Client: Which surface of the target does this antibody Fv cover?

Consultant: The target is a UPAR/Ly6 domain-containing protein from Oncorhynchus. The heavy-chain loops lie across hydrophobic side chains on its strands, reaching a proline-bearing loop and several basic residues. All structures and binding outcomes here come from computation, not experiment.

Client: Here is the target: VFVFCTGFLLFTVDCCGLRCNLCIGNGCRNTVETCRIDHDTCATVIFKYPLPISYFKRCMKMSAYMLLGSNKDIDAYCCTTNQCN

And the starting design: VH: QVQLQESGPGLVKPSETLSLTCTVSGGPILRNFYGWGWIRQPPGKGLEWIGSIDVAGDTYYNPSLKSRVTISVDTSKNQFSLKMNSMTAADTAVYYCAREKEVYDDESSLLIPSYFDYWGQGTLVTVSS VL: QSALTQPPSVSGAPGQRVAISCTGSSAKTGGGLIIHWYQQLPRTAPKLLIYGGSKRPSGVPDRFSGSQSGTSASLVITGLQPEDEADYFCQSYDSSTSTVVFGTGTKVTVL

Computed backbone of the complex, before any changes:
């Protein structure tokens, strides 16, 4: 599985840094978190196995996102503008 | 149901390196955004967090131990491990592994951070000649 | 490192109410105000008792309750039972240092 991310070289910085959708846990609703300086992407990560499918959305390091996306049982998506995930 | 089990030597000589492994059963380590932590308890004393590793492989360590601790994960064996260098008698303790969780709470509109919902039974490590 | 202070011990007779405090350091607080509680029965691993200040995991009796305000938190046990004799630890997360902090621990004795 190849992983790709729009805008992965740069991120938008405002007065509070990158802001991403946050969704952790079964049945979650999107809320917003402000990323730590070392988290430079907004990610969505889907665990396809074992069933049922689970997922999360949050700020992540690009390097961590790429590592997860190399796993055949995981789909990972990222972007670098506020709340793009 | 997820279960955690510590394994490793019960006796370590001073100045040597402790290596412990936590085997996770009942579900894969790569599932949801969980962390995986090590906590120790010297006999008759309180709990001390050693460090944690999350699903993305980021590690977090107690500053007082950071220089001599490494936590790693082996997803193919569904295990995570603790390595602690330069052991002394003060490091004698029961060592626990535990699953670390975060959850968003709609009622308070806050992320509830870093609590440990499943623990291993613990393994005593004694540092002695 | 931040500290969470608990009384070393509390005691009560069966059926009574006991409360355990957990107070953050006045020198600077870490981890915000969200406190978790663990029960450790003799010679066993800790078990999650209260999370998120006041939430009970499945299987924890409702005679255990938690609350928090400001820099302090409280675990209350009503209807004290002999099996509640254990050590109790509070715990927080210090977001400024990305570290977990446990409280000093409280031994509950049932008279």
């Amino acid at each position: 599985v190849f992983v790709f991310c729009t805008g992965f070289l740069l991120f938008t910085v405002d007065c509070c840094g990158l802001r991403c959708n946050l969704c952790i846990g079964n049945g979650c609703r999107n809320t917003v978190e402000t990323c730590r300086i070392d988290h430079d992407t907004c990610a969505t990560v889907i665990f396809k196995y074992p069933l049922p499918i689970s997922y999360f959305k949050r700020c992540m390091k690009m390097s961590a996102y790429m590592l997860l996306g190399s796993n055949k049982d995981i789909d990972a998506y990222c972007c670098t503008t506020n709340q793009c995930n | 149901q997820v279960q955690l089990q510590e394994s490793g030597p019960g006796l370590v000589k001073p100045s040597e390196t402790l290596s412990l492994t936590c085997t996770v059963s009942g579900g894969p380590i790569l599932r949801n955004f969980y962390g995986w932590g090590w906590i120790r308890q010297p006999p008759g004393k309180g709990l001390e967090w050693i460090g944690s590793i999350d699903v993305a492989g980021d590690t977090y360590y107690n500053p007082s131990l950071k220089s001599r601790v490494t936590i790693s994960v082996d997803t193919s064996k569904n295990q995570f491990s603790l390595k602690m260098n330069s052991m002394t008698a003060a490091d004698t303790a029961v060592y626990y592994c535990a699953r670390e969780k975060e959850v968003y709470d709609d009622e308070s509109s806050l992320l509830i951070p870093s609590y440990f919902d499943y623990w291993g039974q613990g393994t005593l490590v004694t540092v002695s000649s | 490192q931040s500290a969470l202070t608990q009384p070393p011990s509390v005691s009560g007779a069966p059926g009574q109410r006991v409360a355990i405090s957990c107070t953050g350091s006045s020198a600077k607080t870490g981890g915000g105000l969200i406190i978790h509680w663990y029960q450790q029965l003799p010679r066993t691993a800790p078990k999650l008792l209260i999370y998120g200040g006041s939430k009970r995991p499945s299987g924890v009796p409702d005679r255990f309750s938690g609350s928090q305000s400001g820099t302090s938190a409280s675990l209350v046990i009503t209807g004290l039972q002999p099996e509640d004799e254990a050590d109790y630890f509070c715990q927080s997360y210090d977001s400024s240092t990305s570290t977990v902090v446990f409280g000093t621990g409280t031994k509950v004795t049932v008279l």

Consultant: Binder residues take H: or L: for the heavy or light chain, and target residues have no prefix. Numbering is sequential along each chain. Each mutant is built on and compared with the incumbent, the best design so far.

Client: Classify the effect of H:Pro28Ser, H:Arg31Ser and H:Asp106Asn on binding as increased, decreased or unchanged.

Consultant: Predicted to be decreased. In the starting CDR-H1, H:Pro28 and H:Arg31 rest against Pro50, and the arginine hydrogen-bonds to the backbone of Pro50 and Pro52. H:Asp106 in CDR-H3 only grazes Arg29. Serines may cover the proline loop less well, but the mutant has no reliable pose to confirm that.

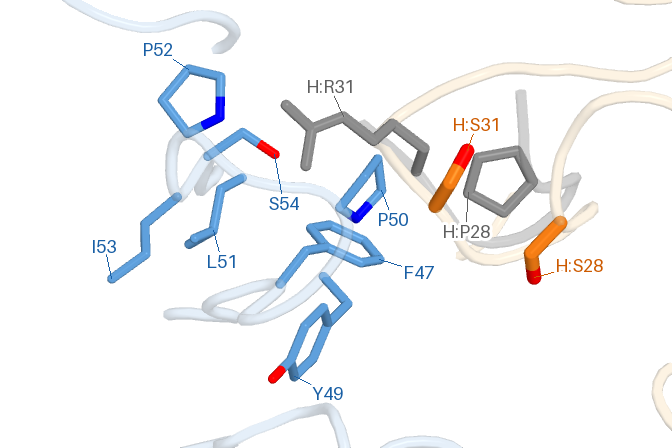
H:Arg31Ser and H:Pro28Ser beside Pro50 and Pro52, with old side chains gray, new ones orange and target residues blue. Each close-up shows one of several predicted models, with close polar atoms joined by dashes; the text goes by what most predictions agree on, which may be fewer bonds.

Client: Is the effect of H:Phe33Leu, H:Asp58Arg and H:Tyr104Trp on affinity positive, negative or null?

Consultant: Negative, as modelled. In the incumbent, H:Phe33 of CDR-H1 contacts Ile24, Phe56 and Arg58, H:Asp58 of CDR-H2 forms a salt bridge with Lys61, and H:Tyr104 of CDR-H3 meets Thr31. Losing the phenyl ring or facing lysine with arginine could hurt, though the mutant's placement is uncertain.

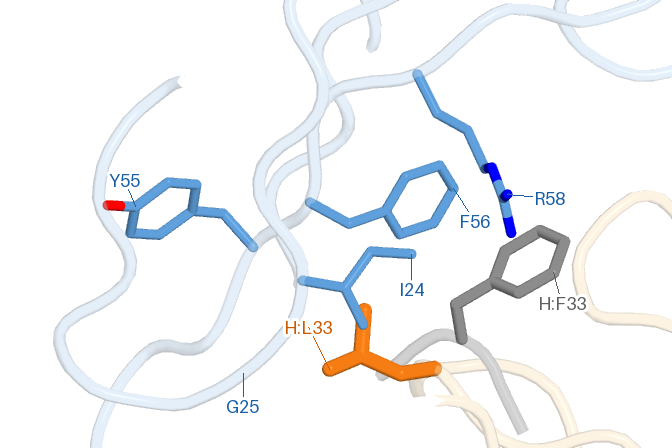
H:Phe33Leu overlaid on the incumbent's pose, near Ile24, Phe56 and Arg58.

Client: Characterise the binding outcome of H:Asn32His, H:Phe33Val and L:Ser98Asn.

Consultant: Impaired binding is predicted. H:Asn32 in CDR-H1 lightly brushes Phe47 and the strand from Ser54 to Phe56, while L:Ser98 in CDR-L3 just reaches Arg36. Valine probably cannot span the surface H:Phe33 covers, but the new contacts are unresolved.

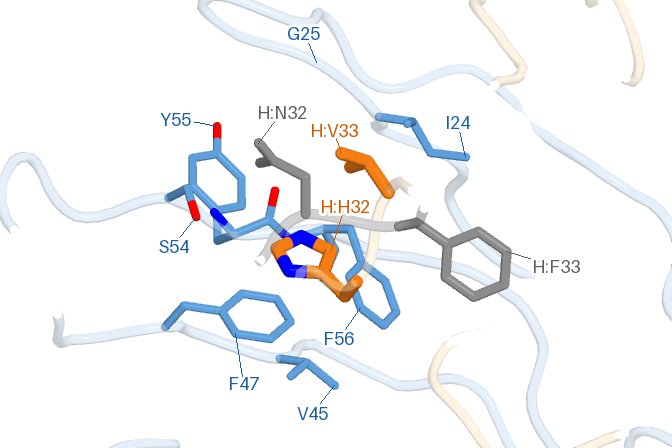
H:Asn32His and H:Phe33Val overlaid on the incumbent's pose, near Ile24, Phe47 and Phe56.

Client: Does the mutant with H:Arg31Phe, H:Tyr104Arg and H:Asp106Arg outperform the incumbent?

Consultant: No, it is predicted to underperform. Phenylalanine cannot donate the arginine's hydrogen bonds, and CDR-H3 gains two arginines where it approaches Thr31 and Arg29. Charge repulsion is plausible, although there is no dependable structure to show it.

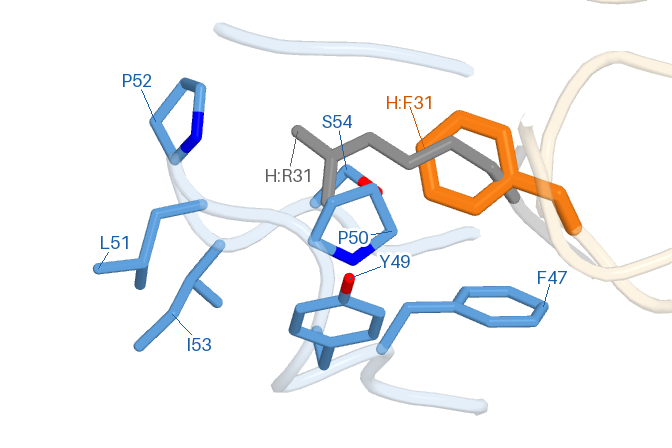
H:Arg31Phe beside Phe47, Pro50 and Pro52.

Client: Is H:Glu102Trp with H:Leu111Gly neutral as far as binding goes?

Consultant: No, it is computed to be detrimental. These CDR-H3 substitutions remove the carboxylate that pairs with Arg58 and the side chain that leans on Leu22. Either loss could matter, and no clear binding mode emerges.

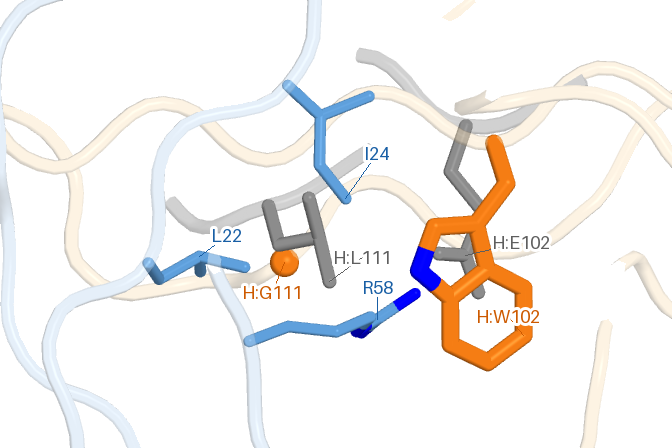
H:Glu102Trp and H:Leu111Gly overlaid on the incumbent's pose, with Leu22, Ile24 and Arg58.

Client: Is binding impaired by H:Arg31Glu and H:Tyr104Gln?

Consultant: No, predicted binding is roughly preserved, and the starting design remains the incumbent. H:Glu31 gives up the proline loop and merely skims Phe47. H:Gln104 trades packing against Thr31 for hydrogen bonds to Thr31 and the backbone of Ile24 and Arg29. Meanwhile, H:Asn32 settles against Phe47, and H:Phe33 exchanges Phe56 and Arg58 for Gly25. The gains may offset the losses, or the arginine's bonds may be worth little.

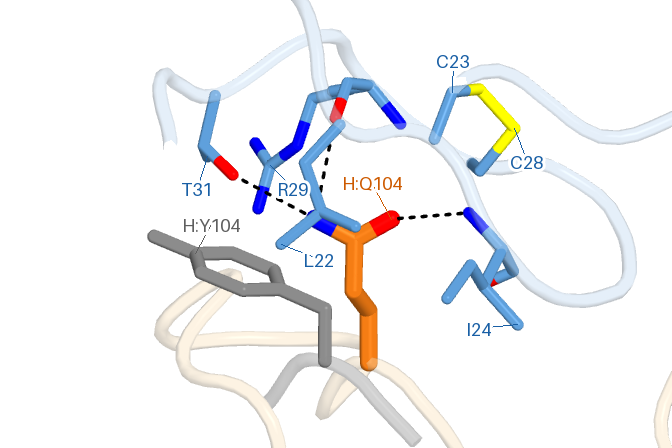
H:Tyr104Gln beside Ile24, Arg29 and Thr31.

Client: Is binding increased, decreased or unchanged by H:Pro28Met, H:Asn32Leu and H:Glu102Trp?

Consultant: Decreased, in the prediction. The proline against Pro50 and the acid paired with Arg58 are both replaced, while the lightly engaged H:Asn32 becomes hydrophobic. With no trustworthy pose and three simultaneous substitutions, their effects cannot be separated.

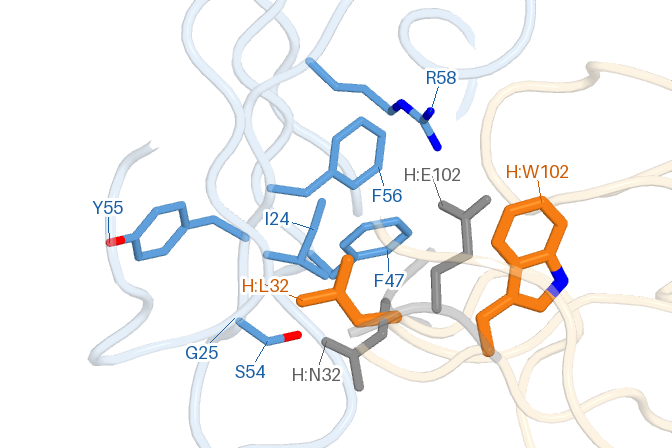
H:Asn32Leu and H:Glu102Trp with Phe47, Phe56 and Arg58.

Client: Do H:Arg31Leu, H:Glu102Arg and H:Leu111Val have a positive, negative or null effect on affinity?

Consultant: A negative one is expected. Leucine cannot hydrogen-bond to the proline loop as H:Arg31 does, valine has less reach toward Leu22, and the partner of Arg58 turns positive. That reversal looks unfavorable, but this is inference, since the mutant cannot be placed reliably.

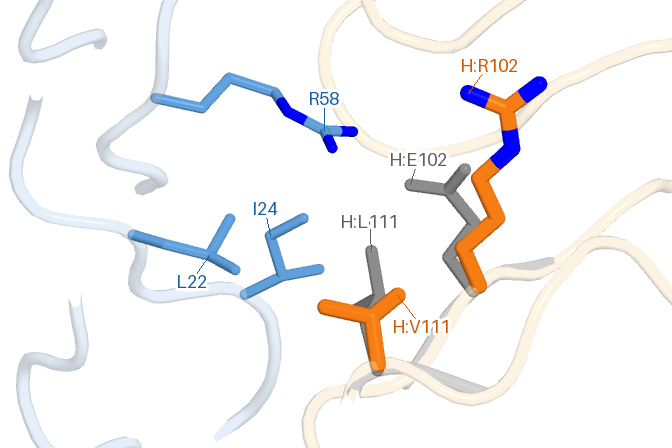
H:Glu102Arg and H:Leu111Val overlaid on the incumbent's pose, with Leu22, Ile24 and Arg58.

Client: How would you characterise binding with H:Pro28Gln, H:Asn32Leu and H:Leu111Tyr?

Consultant: As impaired, by prediction. A polar side chain replaces the proline against Pro50, a bulky ring replaces the leucine against Leu22, and leucine again replaces the asparagine near Phe47. The complex is too uncertain to say which is responsible.

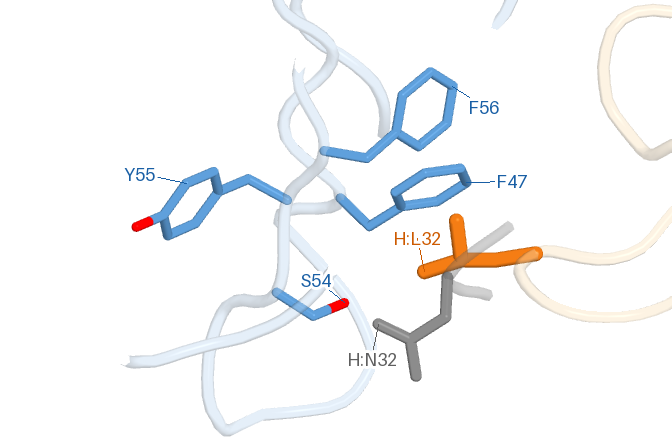
H:Asn32Leu beside Phe47, Ser54, Tyr55 and Phe56.

Client: Is it fair to say that H:Arg31Gln, H:Phe33Gly and H:Ala56Asp together outperform the incumbent?

Consultant: No, the mutant is computed to underperform, and its pose is unsettled. Glutamine shortens the reach toward Pro50, and glycine removes the ring against Ile24 and Phe56. H:Ala56 in CDR-H2 sits at the edge of Met60, Ala64 and Leu68, nonpolar surroundings that probably suit aspartate poorly.

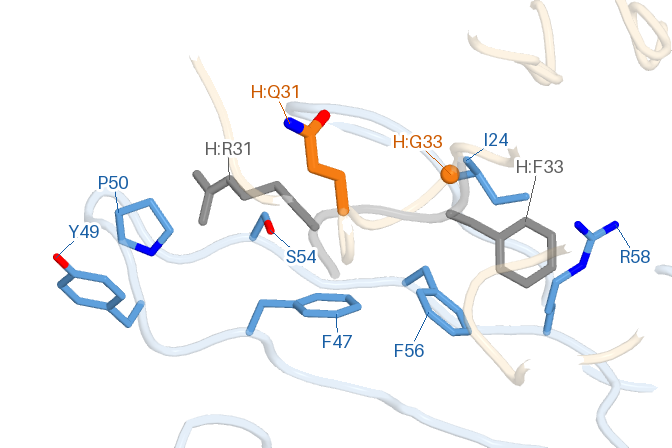
H:Arg31Gln and H:Phe33Gly overlaid on the incumbent's pose, near Ile24, Pro50 and Phe56.

Client: Is H:Gly57Leu with L:Ser98Gly a neutral change for binding?

Consultant: No, it is predicted to be highly beneficial, and both substitutions enter the new incumbent. H:Gly57 in CDR-H2 has no lasting contact, whereas leucine lies against Ala64, Leu67 and Leu68 on the target's helix. L:Gly98 loses the faint contact with Arg36.

The pose shifts as well. H:Asn32 gains packing against Phe47 and a hydrogen bond to the Tyr55 backbone, H:Phe33 trades Phe56 for Gly25, and H:Arg31 loses its bonds to the proline loop. Burying the helix's hydrophobic face is the likeliest explanation, though neither substitution appears alone.

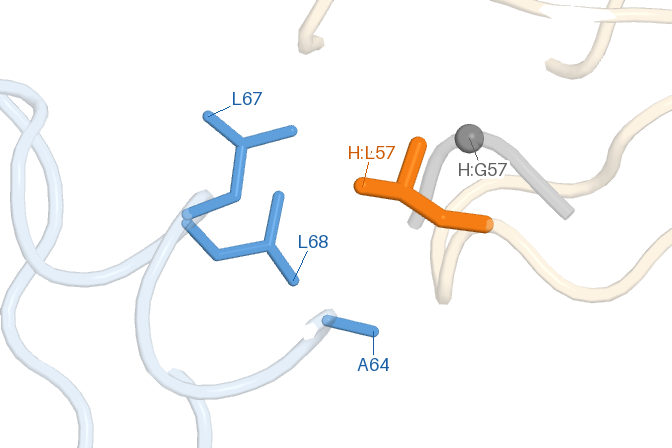
H:Gly57Leu beside Ala64, Leu67 and Leu68.

Client: Is binding impaired by H:Arg31Lys, H:Phe33Tyr and H:Leu57Asn?

Consultant: Yes, severely, in the prediction. H:Asn57 lets go of the helix and the pose moves. H:Asn32 loses Phe47 and Tyr55, and a salt bridge between H:Asp54 and Arg58 breaks. H:Lys31 recovers the backbone bonds to Pro50 and Pro52, while the ring at H:33 leaves Gly25 and Ser54 for Ile24, Phe56 and Arg58. These resemble the starting contacts, which suggests that they cannot make up for losing the helix.

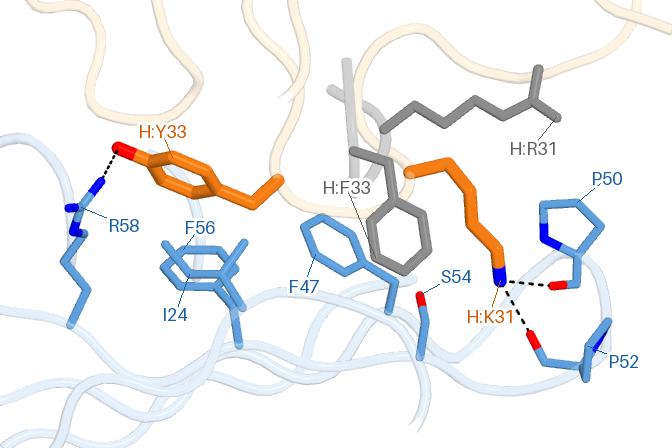
H:Phe33Tyr and H:Arg31Lys with Ile24, Pro50, Pro52 and Phe56.

Client: Classify binding after H:Leu30Ser, H:Arg31Ser and L:Gly98Ser as increased, decreased or unchanged.

Consultant: Greatly decreased, as computed. In the incumbent's CDR-H1, H:Leu30 contacts Ile74 and H:Arg31 still rests on Pro50, and small polar serines would probably surrender that packing. The light-chain reversion affects a residue with no stable contact, but without a credible pose it cannot be ruled out.

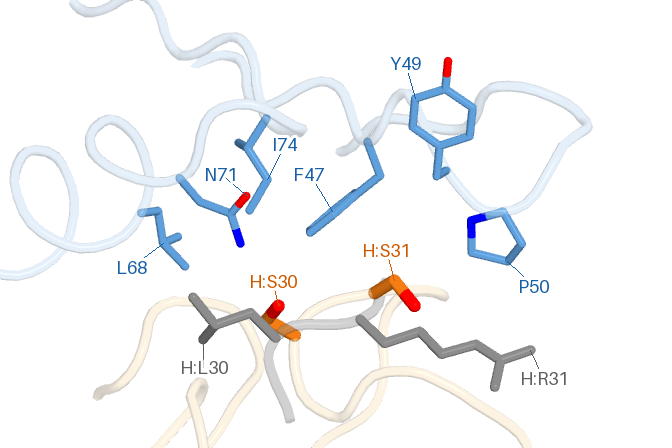
H:Leu30Ser and H:Arg31Ser near Pro50, Leu68 and Ile74.

Client: Is the effect of H:Asn32Leu, H:Ser108Asp and H:Asp117Glu on affinity positive, negative or null?

Consultant: Positive, as modelled, and all three carry forward. H:Leu32 gives up hydrogen bonds to Ser54 and the Tyr55 backbone, keeps Phe47, and adds Ile24 and Phe56. H:Phe33 moves from Ser54 to Ile24. The two CDR-H3 positions make no persistent contact before or after, so better hydrophobic burial is the likely cause. The same leucine appears in two earlier losing mutants, so its value may depend on the accompanying substitutions or the shifted pose.

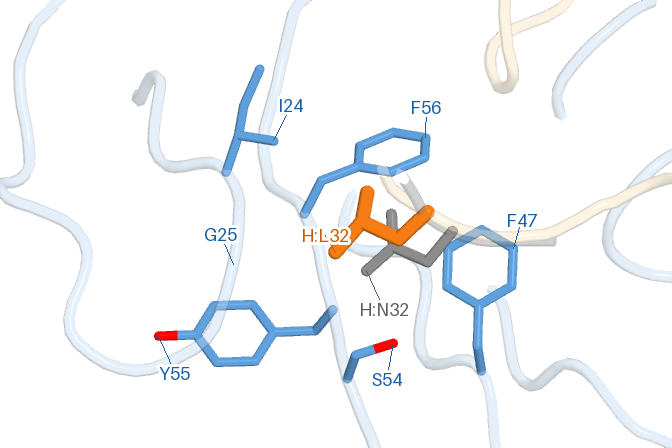
H:Asn32Leu beside Ile24, Phe47 and Phe56.

Client: Characterise the binding outcome of H:Leu32Met, H:Ala56Leu and H:Asp58Gly.

Consultant: Strongly impaired binding is predicted. In the incumbent, H:Leu32 and H:Ala56 both touch Phe56, and H:Asp58 now hydrogen-bonds to His39. Longer side chains might crowd Phe56, and glycine removes the carboxylate, but the mutant's own contacts cannot be established.

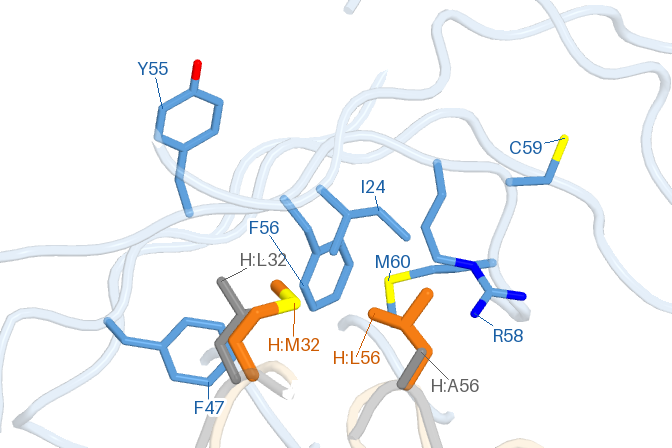
H:Leu32Met and H:Ala56Leu overlaid on the incumbent's pose, near Phe47, Phe56 and Met60.

Client: Does the mutant with H:Pro113Ser, L:Thr29Ile and L:Ser96Tyr outperform the incumbent?

Consultant: Yes, it is predicted to bind better and becomes the incumbent. These positions, in CDR-H3, CDR-L1 and CDR-L3 respectively, have no sustained target contact before or after. Elsewhere, H:Ser109 gains Leu22 and Ile24, framework residue H:Thr75 reaches Leu67, and H:Leu32 loses Ile24. Removing proline might let CDR-H3 settle differently, but the contacts do not reveal which substitution helps.

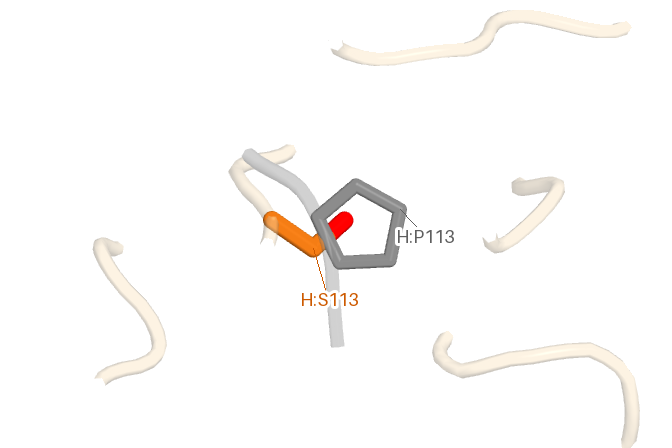
H:Pro113Ser, with no target residue close enough to be drawn.

Client: Which design is best overall?

Consultant: That last mutant, which has a confidently modelled interface and is predicted to bind far better than the start. It carries H:Asn32Leu, H:Gly57Leu, H:Ser108Asp, H:Pro113Ser, H:Asp117Glu, L:Thr29Ile, L:Ser96Tyr and L:Ser98Gly.

Its sequence is: VH: QVQLQESGPGLVKPSETLSLTCTVSGGPILRLFYGWGWIRQPPGKGLEWIGSIDVALDTYYNPSLKSRVTISVDTSKNQFSLKMNSMTAADTAVYYCAREKEVYDDEDSLLISSYFEYWGQGTLVTVSS VL: QSALTQPPSVSGAPGQRVAISCTGSSAKIGGGLIIHWYQQLPRTAPKLLIYGGSKRPSGVPDRFSGSQSGTSASLVITGLQPEDEADYFCQSYDSYTGTVVFGTGTKVTVL

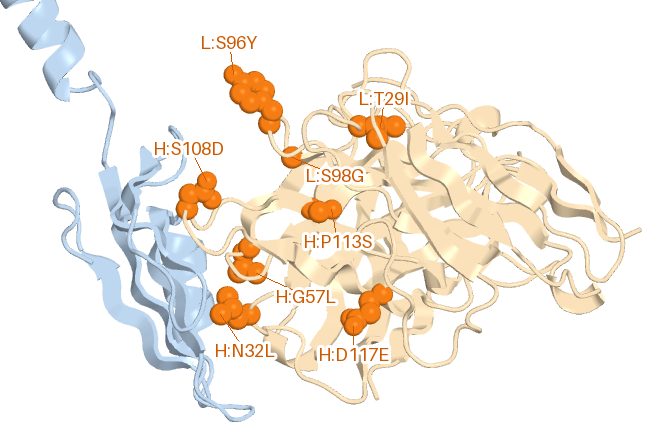
The final complex, with the target pale blue, the binder pale orange and side chains that differ from the start as orange spheres.

Client: What does this target want from a binder?

Consultant: The predictions favor a hydrophobic heavy-chain surface spanning both helix and strands. H:Leu57 covers Ala64, Leu67 and Leu68, supported by H:Leu30 against Leu68 and Ile74 and by H:Thr75 against Leu67. H:Leu32 and H:Val55 share Phe47 and Phe56, and the small H:Ala56 meets Met60. The aromatic H:Phe33 and H:Tyr104 join H:Ser109 around Ile24. Acidic residues supply the polar contacts: H:Asp58 with His39, H:Glu107 with Arg29, and H:Asp108 with Thr31 through a backbone hydrogen bond.

They disfavor mutants with polar residues at H:30 or H:57, no aromatic ring at H:33, larger side chains at H:56, or replacements for H:Asp58, H:Glu102 or H:Leu111, although each warning rests on combined substitutions. Hydrogen bonds to the proline loop appear dispensable, and the predictions favor covering the helix even at their expense.